# Fitting an antibody to a Streptomyces GAF domain-containing protein

The surface this antibody Fv covers on its target, a GAF domain-containing protein from Streptomyces, is mostly helical and rich in charge. The light chain faces a cluster of arginines, while the heavy chain covers a helical glutamate and a neighbouring acidic loop.

Target sequence: MRLLGRSGDGAAAEDFGFLGLLLAGDRDIAGFVERTIGQVVAYDERRGTDLLRTLDAYFTCGMSPARTKDELHVHVNTVAQRLERVGRLLGEDWQSPARALEIQLALRLHRLSAPPRH

Starting antibody: VH: QVQLKQSGAELVRPGASVKLSCKASGYTFNTYSINWLKKRPGQGLEWIARINLNLGVIYYNENFKDKATLTAEKSSSNVYMQLSSLTSEDSAVYFCARLQSLRGGGNSGALAVWGTGTTVTVSS VL: DIVMTQSQKFMSTSGGDRVSITCKTSQNVEDELAWFQQKPGQSPKLLIYSASNRYTGVSDRFTGSGSGTEFIFTISYAQSEDLADYFCHQREGVVSTFGAGTKLELK

Folding the sequences together gives this model.
Amino acid sequence: MRLLGRSGDGAAAEDFGFLGLLLAGDRDIAGFVERTIGQVVAYDERRGTDLLRTLDAYFTCGMSPARTKDELHVHVNTVAQRLERVGRLLGEDWQSPARALEIQLALRLHRLSAPPRH
Amino acid sequence: QVQLKQSGAELVRPGASVKLSCKASGYTFNTYSINWLKKRPGQGLEWIARINLNLGVIYYNENFKDKATLTAEKSSSNVYMQLSSLTSEDSAVYFCARLQSLRGGGNSGALAVWGTGTTVTVSS
Amino acid sequence: DIVMTQSQKFMSTSGGDRVSITCKTSQNVEDELAWFQQKPGQSPKLLIYSASNRYTGVSDRFTGSGSGTEFIFTISYAQSEDLADYFCHQREGVVSTFGAGTKLELK
Repeated sequence: MRLLGRSGDGAAAEDFGFLGLLLAGDRDIAGFVERTIGQVVAYDERRGTDLLRTLDAYFTCGMSPARTKDELHVHVNTVAQRLERVGRLLGEDWQSPARALEIQLALRLHRLSAPPRH
Repeated sequence: QVQLKQSGAELVRPGASVKLSCKASGYTFNTYSINWLKKRPGQGLEWIARINLNLGVIYYNENFKDKATLTAEKSSSNVYMQLSSLTSEDSAVYFCARLQSLRGGGNSGALAVWGTGTTVTVSS
Repeated sequence: DIVMTQSQKFMSTSGGDRVSITCKTSQNVEDELAWFQQKPGQSPKLLIYSASNRYTGVSDRFTGSGSGTEFIFTISYAQSEDLADYFCHQREGVVSTFGAGTKLELK
């Protein structure tokens, strides 16, 4: 692979996020989704929370907590607390441009693989 | 290199206020929360507050809500904590510390980066 | 607030022995528990995060285990440089809390 150049020991496909997904021969979509948002999905399942839904609404609402609370019909403090938990699970740099793009892609891929609403 | 540089020791009188600083370097300043903690001899660490610059929120320990006020100055990469109405109970070493995500895709981080501490002595 | 209990305020070692420190939490913190070492006049140093993971550069003599409400920190072969205060820290709650600490002393 030459797009990003070869680098030292840290140049594995996983180190490049979604670029690794695009550049890997087998296109491990499920692995990418799991590595990117799997901790949020698992947390929601364990605790009965709505972190994933809140995260998705946040990006849809232009990364605005105020618009997100209106979309979700909760208090803005609830949105802020949920998003802080997301940062603890995904890394506090989750809103950086590169990470935000990866997460949004993973959310879209996750939605496509989920069964229709019961 | 990620560093948190704290201001020097303070000797202050009861009833005064003091403003402590924590200068961050080696990373994009608003990416990580900064926590403030208090350590008195013979006592455990107490968490005072956390400022999440990315979300624009500050979380206070209820016990410190009327004592401590956090602010930040992005242009200088500084976080400040003002302690008001000082008493002898406020004499302590105060640390700033930053969380760091320590596993890719993990569900945890920890306070991996600490400032050197600022000693505040309140004396009459 | 989540109360963190370290039942032993002091532990003694004669060197080369195994030392274990317990931290109990008043609520389930899953694996969001860390262990710190602090020597006099120094900042705390992170040793263990997520209950059982060693931080970069930490000796494999230090291990952590447990989940939920009971956690154990172990020094498998105590050395003189390990004489320090050790404390647990949880960040599951909005309010971060710490154990009162266990001081490891020379017997």

Residues are numbered sequentially along each chain, not by an antibody convention. All structures and outcomes here are computed predictions, and no binding has been measured.

## The CDR3 loops and their neighbours

Round 1. What happens when the starting design takes heavy-chain Ser101 to Arg in CDR-H3 and light-chain Glu92 to Ser in CDR-L3?

Result: Predicted affinity is about the same, so the starting design remains the current lead. Heavy-chain Arg101 gains a salt bridge to target Asp93 but lies against the like-charged target Arg99. Light-chain Ser92 gives up salt bridges to target Arg47 and Arg85. Gains and losses may cancel.

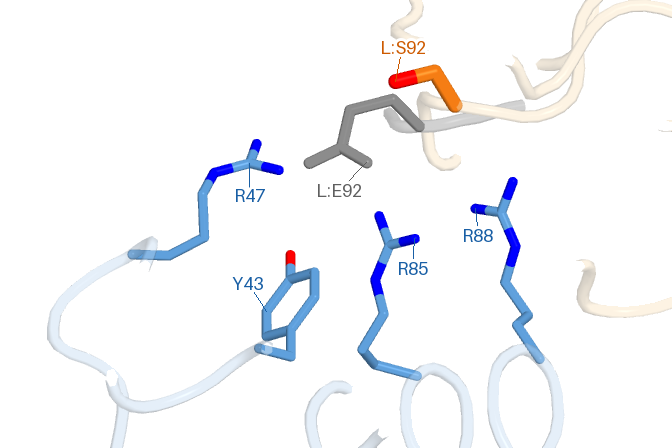
Light-chain Glu92 to Ser, with the old side chain gray, the new one orange, and target Tyr43, Arg47, Arg85 and Arg88 blue. These views use one predicted model apiece and draw its polar contacts as dashes; only those that persist from model to model count as bonds in the text.

Round 2. What does heavy-chain Leu99 to Val, in CDR-H3, do alone?

Result: Predicted affinity rises sharply, and this becomes the current lead. Both side chains rest against target Glu92. Light-chain Arg91, however, stops packing against target Arg88 and forms a salt bridge with target Glu92. The shorter valine may make room for this better pairing of charges.

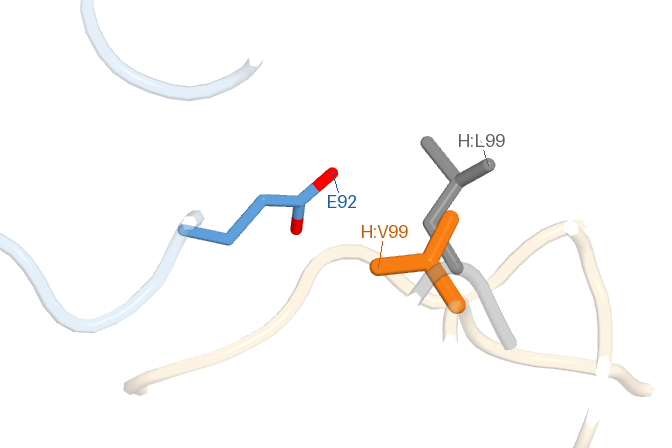
Heavy-chain Leu99 to Val beside target Glu92.

Round 3. How do heavy-chain Thr31 to Asn, Leu55 to Lys and Asn107 to Tyr, one in each CDR, combine with light-chain Glu92 to Tyr?

Result: Predicted binding is far weaker, and the set is dropped. In the current lead, heavy-chain Leu55 lies against target Leu83 and Glu84, and light-chain Glu92 pairs with target Arg47 and Arg85. Losing either the hydrophobic packing or the charge could matter, but the variant cannot be placed reliably, so the cause stays open.

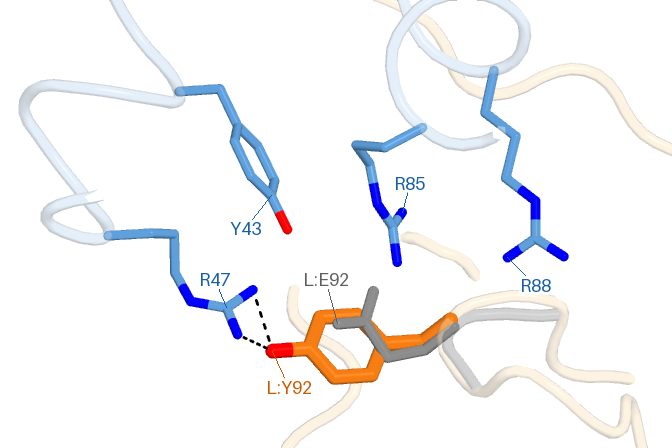
Light-chain Glu92 to Tyr, with target Tyr43, Arg47, Arg85 and Arg88.

## The helical glutamate and the arginine cluster

Round 4. Does heavy-chain Tyr59 to Arg, in CDR-H2, make a difference?

Result: Predicted affinity hardly moves, and the current lead stands. Arginine keeps the tyrosine's packing against target Glu84 and adds a salt bridge to it. Possibly offsetting this, heavy-chain Asn52 loses its hydrogen bond to that glutamate, and light-chain Glu32 loses its salt bridge to target Arg85.

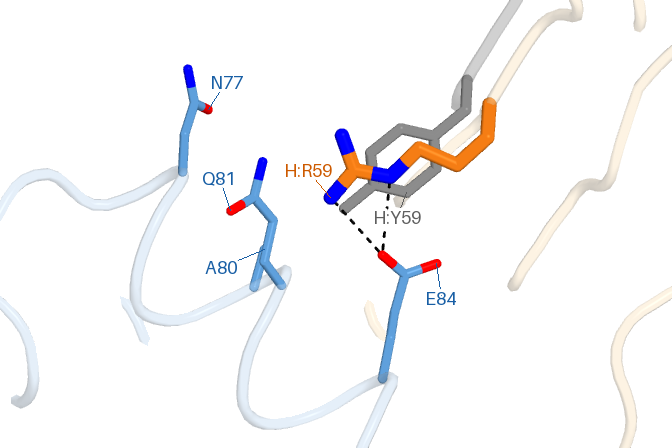
Heavy-chain Tyr59 to Arg near target Asn77, Ala80, Gln81 and Glu84.

Round 5. What if heavy-chain Tyr59 to Arg comes with light-chain Glu30 to Asp and Glu32 to Asp in CDR-L1, plus light-chain Glu92 to Phe?

Result: The combination is predicted to improve binding, and all four substitutions carry forward. Light-chain Phe92 trades salt bridges for packing against target Tyr43, Arg47 and Arg85, plausibly because an aromatic ring suits arginine's flat end and aliphatic stem. Light-chain Asp30 still pairs with target Arg46 and Arg47, while light-chain Asp32 lacks the bridge to target Arg85. Light-chain Asn28 gains a backbone hydrogen bond to target Arg47. No single substitution can take the credit.

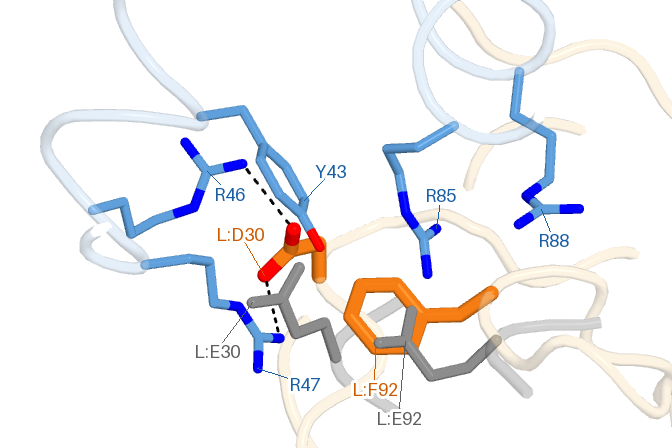
Light-chain Glu92 to Phe and Glu30 to Asp, with target Tyr43, Arg46, Arg47, Arg85 and Arg88.

## Across the acidic and basic patches

Round 6. What follows from heavy-chain Ser33 to Gly in CDR-H1 and Leu55 to Phe in CDR-H2?

Result: The pair is computed to be strongly unfavorable and is discarded. No trustworthy complex emerges to show why. Glycine lacks the hydroxyl with which heavy-chain Ser33 hydrogen-bonds to target Glu92, and phenylalanine may be too bulky beside target Leu83 and Glu84.

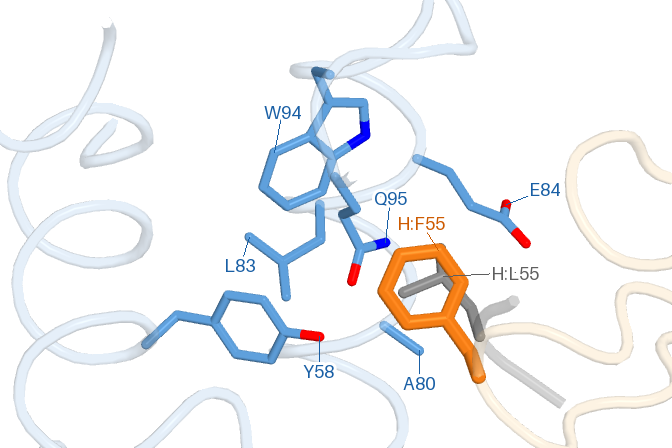
Heavy-chain Leu55 to Phe, with target Tyr58, Leu83, Glu84 and Trp94.

Round 7. How does heavy-chain Ala110 to Ser, in CDR-H3, fare with light-chain Asp30 to Glu, Asp32 to Glu and Phe92 to Glu?

Result: Predicted affinity falls, so the current lead is kept. Light-chain Glu32 and Glu92 recover their salt bridges, but the aromatic packing disappears, as does the bond from light-chain Asn28 to target Arg47. Heavy-chain position 110 makes no lasting target contact in either form. Extra salt bridges apparently need not improve the fit.

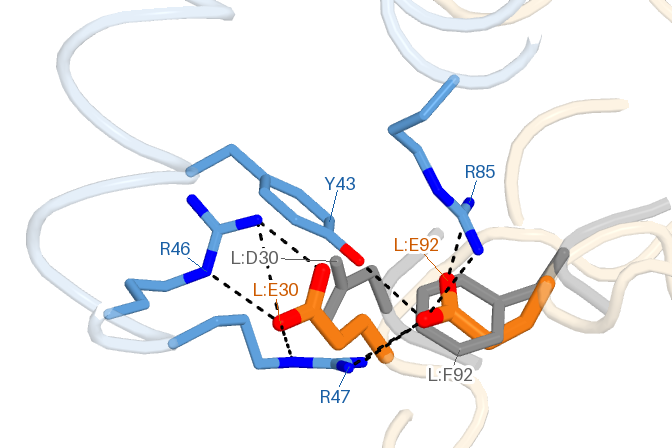
Light-chain Phe92 to Glu and Asp30 to Glu, with target Tyr43, Arg46, Arg47 and Arg85.

Round 8. What is the effect of heavy-chain Ser33 to Arg, Arg50 to Trp (CDR-H2) and Arg103 to Asn (CDR-H3), with light-chain Phe92 to Leu?

Result: Predicted affinity falls steeply, and none is retained. The replaced heavy-chain side chains made polar contacts with target Glu92, Glu84 and Glu102, respectively. Disturbing them together is a likely cost, although the modelled complex is too uncertain to reveal new contacts.

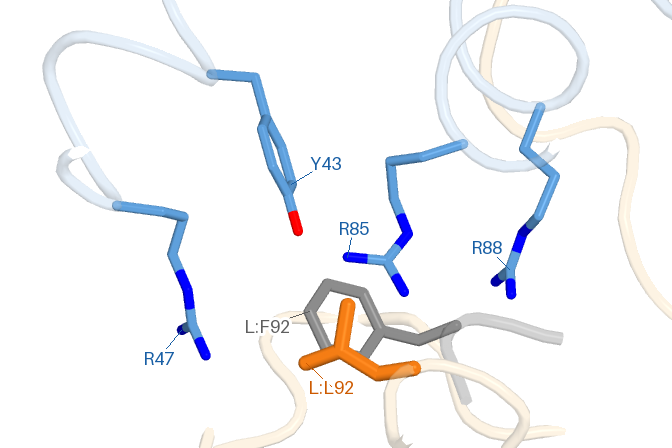
Light-chain Phe92 to Leu, with target Tyr43, Arg47, Arg85 and Arg88.

## Around target Arg88 and Glu84

Round 9. Within CDR-L3, what do light-chain Arg91 to Gln and Phe92 to Glu do together?

Result: Predicted binding is essentially unchanged, as is the current lead. Light-chain Gln91 packs against target Arg88, replacing arginine's backbone hydrogen bond there and its salt bridge to target Glu92. Light-chain Glu92 again exchanges aromatic packing for salt bridges. The substitutions could each be neutral or could offset one another.

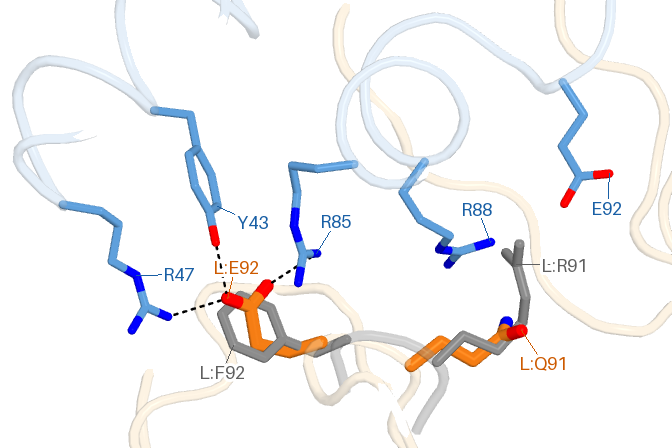
Light-chain Phe92 to Glu and Arg91 to Gln, with target Tyr43, Arg47, Arg85, Arg88 and Glu92.

Round 10. How does the design respond to heavy-chain Arg50 to Phe alone?

Result: This substitution is predicted to impair binding severely and is rejected. Phenylalanine touches target Glu84 but cannot replace the salt bridge to it. That bridge seems to be worth much more than relief from the nearby positive charge of target Arg88.

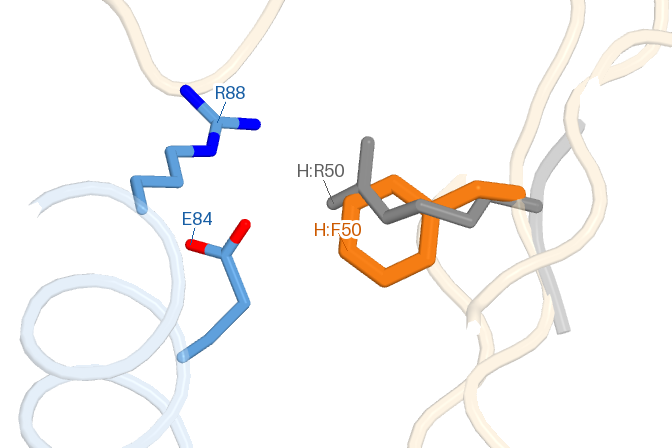
Heavy-chain Arg50 to Phe beside target Glu84 and Arg88.

Round 11. What if light-chain Arg91 to Gln is paired with light-chain Val29 to Ile, in CDR-L1?

Result: Predicted binding is stronger, and both join the current lead. Light-chain residue 29 only grazes target Arg47, before and after. As in round 9, target Arg88 packs against light-chain Gln91, gains a salt bridge to light-chain Asp32 and a hydrogen bond to the heavy-chain Gly109 backbone, and is no longer close to heavy-chain Arg50. Removing a positive charge may let it settle. The contrast with round 9 hints that light-chain Phe92 is preferable to Glu, though the isoleucine also differs.

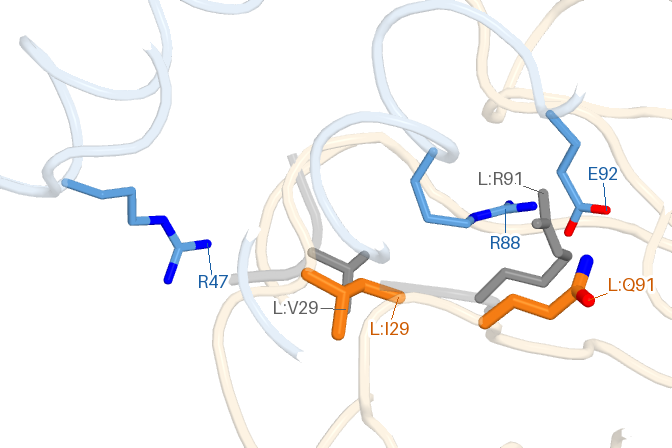
Light-chain Arg91 to Gln and Val29 to Ile, with target Arg47, Arg88 and Glu92.

Round 12. What comes of heavy-chain Ser33 to Asp together with heavy-chain Ser108 to Ala, in CDR-H3?

Result: Much weaker binding is predicted, leaving the current lead in place. Aspartate would bring a negative charge to target Glu92, and alanine cannot keep the serine's hydrogen bond to the target Arg88 backbone. Without a dependable structure, either explanation remains tentative.

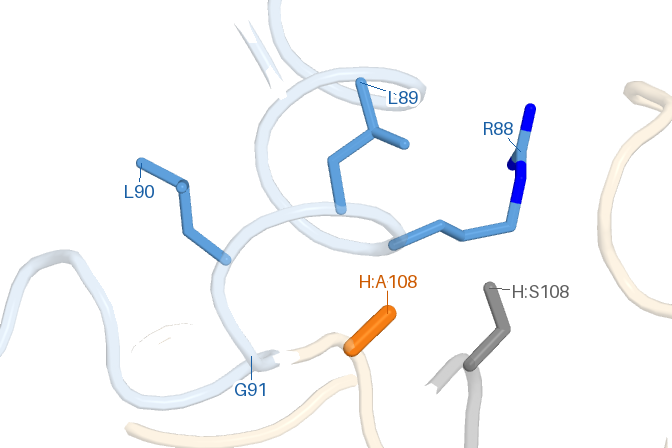
Heavy-chain Ser108 to Ala, with target Arg88, Leu89, Leu90 and Gly91.

Round 13. What does heavy-chain Gly109 to Tyr do at the next CDR-H3 position?

Result: It is computed to be unfavorable, so glycine stays. Tyrosine packs against target Arg88 and Glu92 and hydrogen-bonds to the latter. However, heavy-chain residues 108 and 109 both lose their hydrogen bonds to target Arg88, suggesting that the ring disturbs the loop's fit.

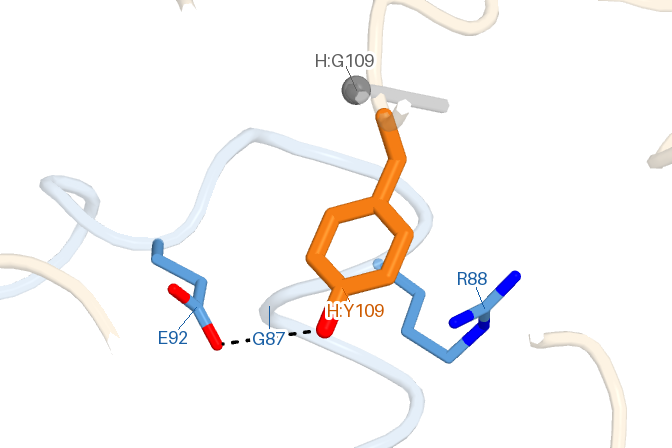
Heavy-chain Gly109 to Tyr near target Gly87, Arg88 and Glu92.

Round 14. Back in CDR-H2, what is the effect of heavy-chain Arg59 to Thr?

Result: Predicted affinity holds roughly level, and the substitution is not adopted. Threonine scarcely reaches target Glu84, so that salt bridge goes, but heavy-chain Asn52 regains its hydrogen bond to the glutamate. Heavy-chain Ser33 also loses its side-chain hydrogen bond to target Glu92. Together with round 4, this suggests that heavy-chain position 59 is tolerant.

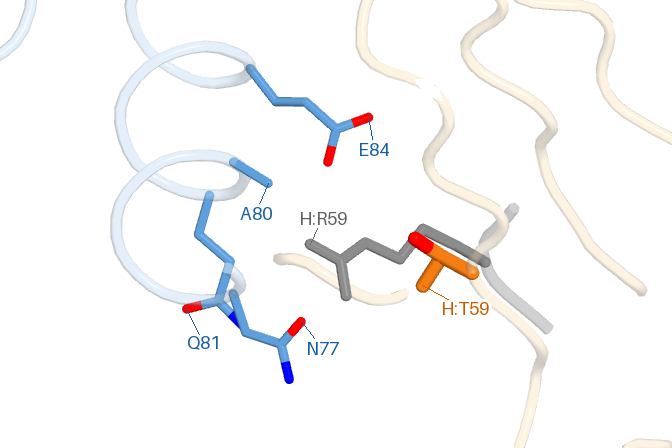
Heavy-chain Arg59 to Thr near target Asn77, Ala80, Gln81 and Glu84.

## The whole interface

The best design comes from round 11, with a confidently modelled interface and far stronger predicted binding than the start. It carries heavy-chain Tyr59 to Arg and Leu99 to Val, and light-chain Val29 to Ile, Glu30 to Asp, Glu32 to Asp, Arg91 to Gln and Glu92 to Phe.

Final antibody: VH: QVQLKQSGAELVRPGASVKLSCKASGYTFNTYSINWLKKRPGQGLEWIARINLNLGVIRYNENFKDKATLTAEKSSSNVYMQLSSLTSEDSAVYFCARVQSLRGGGNSGALAVWGTGTTVTVSS VL: DIVMTQSQKFMSTSGGDRVSITCKTSQNIDDDLAWFQQKPGQSPKLLIYSASNRYTGVSDRFTGSGSGTEFIFTISYAQSEDLADYFCHQQFGVVSTFGAGTKLELK

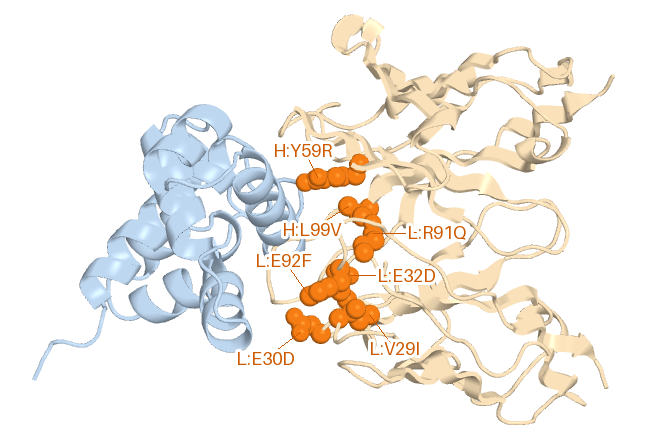
The final complex, with the target pale blue, the antibody pale orange, and side chains that differ from the start as orange spheres.

On the target's acidic side, the predictions favor heavy-chain Arg50 paired with target Glu84 and the compact heavy-chain Val99 beside target Glu92, each supported by a single substitution. Heavy-chain position 59 accepts Tyr, Arg or Thr. Heavy-chain Ser33 and Leu55 look worth keeping, although they are only ever changed in combinations.

On the basic side, the predictions favor an aromatic light-chain Phe92, a neutral light-chain Gln91 and acidic light-chain Asp30 and Asp32, all on evidence from grouped substitutions. Heavy-chain Ser108 and Gly109 complete the setting for target Arg88. The predictions argue against a bulky ring at heavy-chain position 109, against trading heavy-chain Arg50 for an aromatic residue, and against assuming that every added salt bridge helps.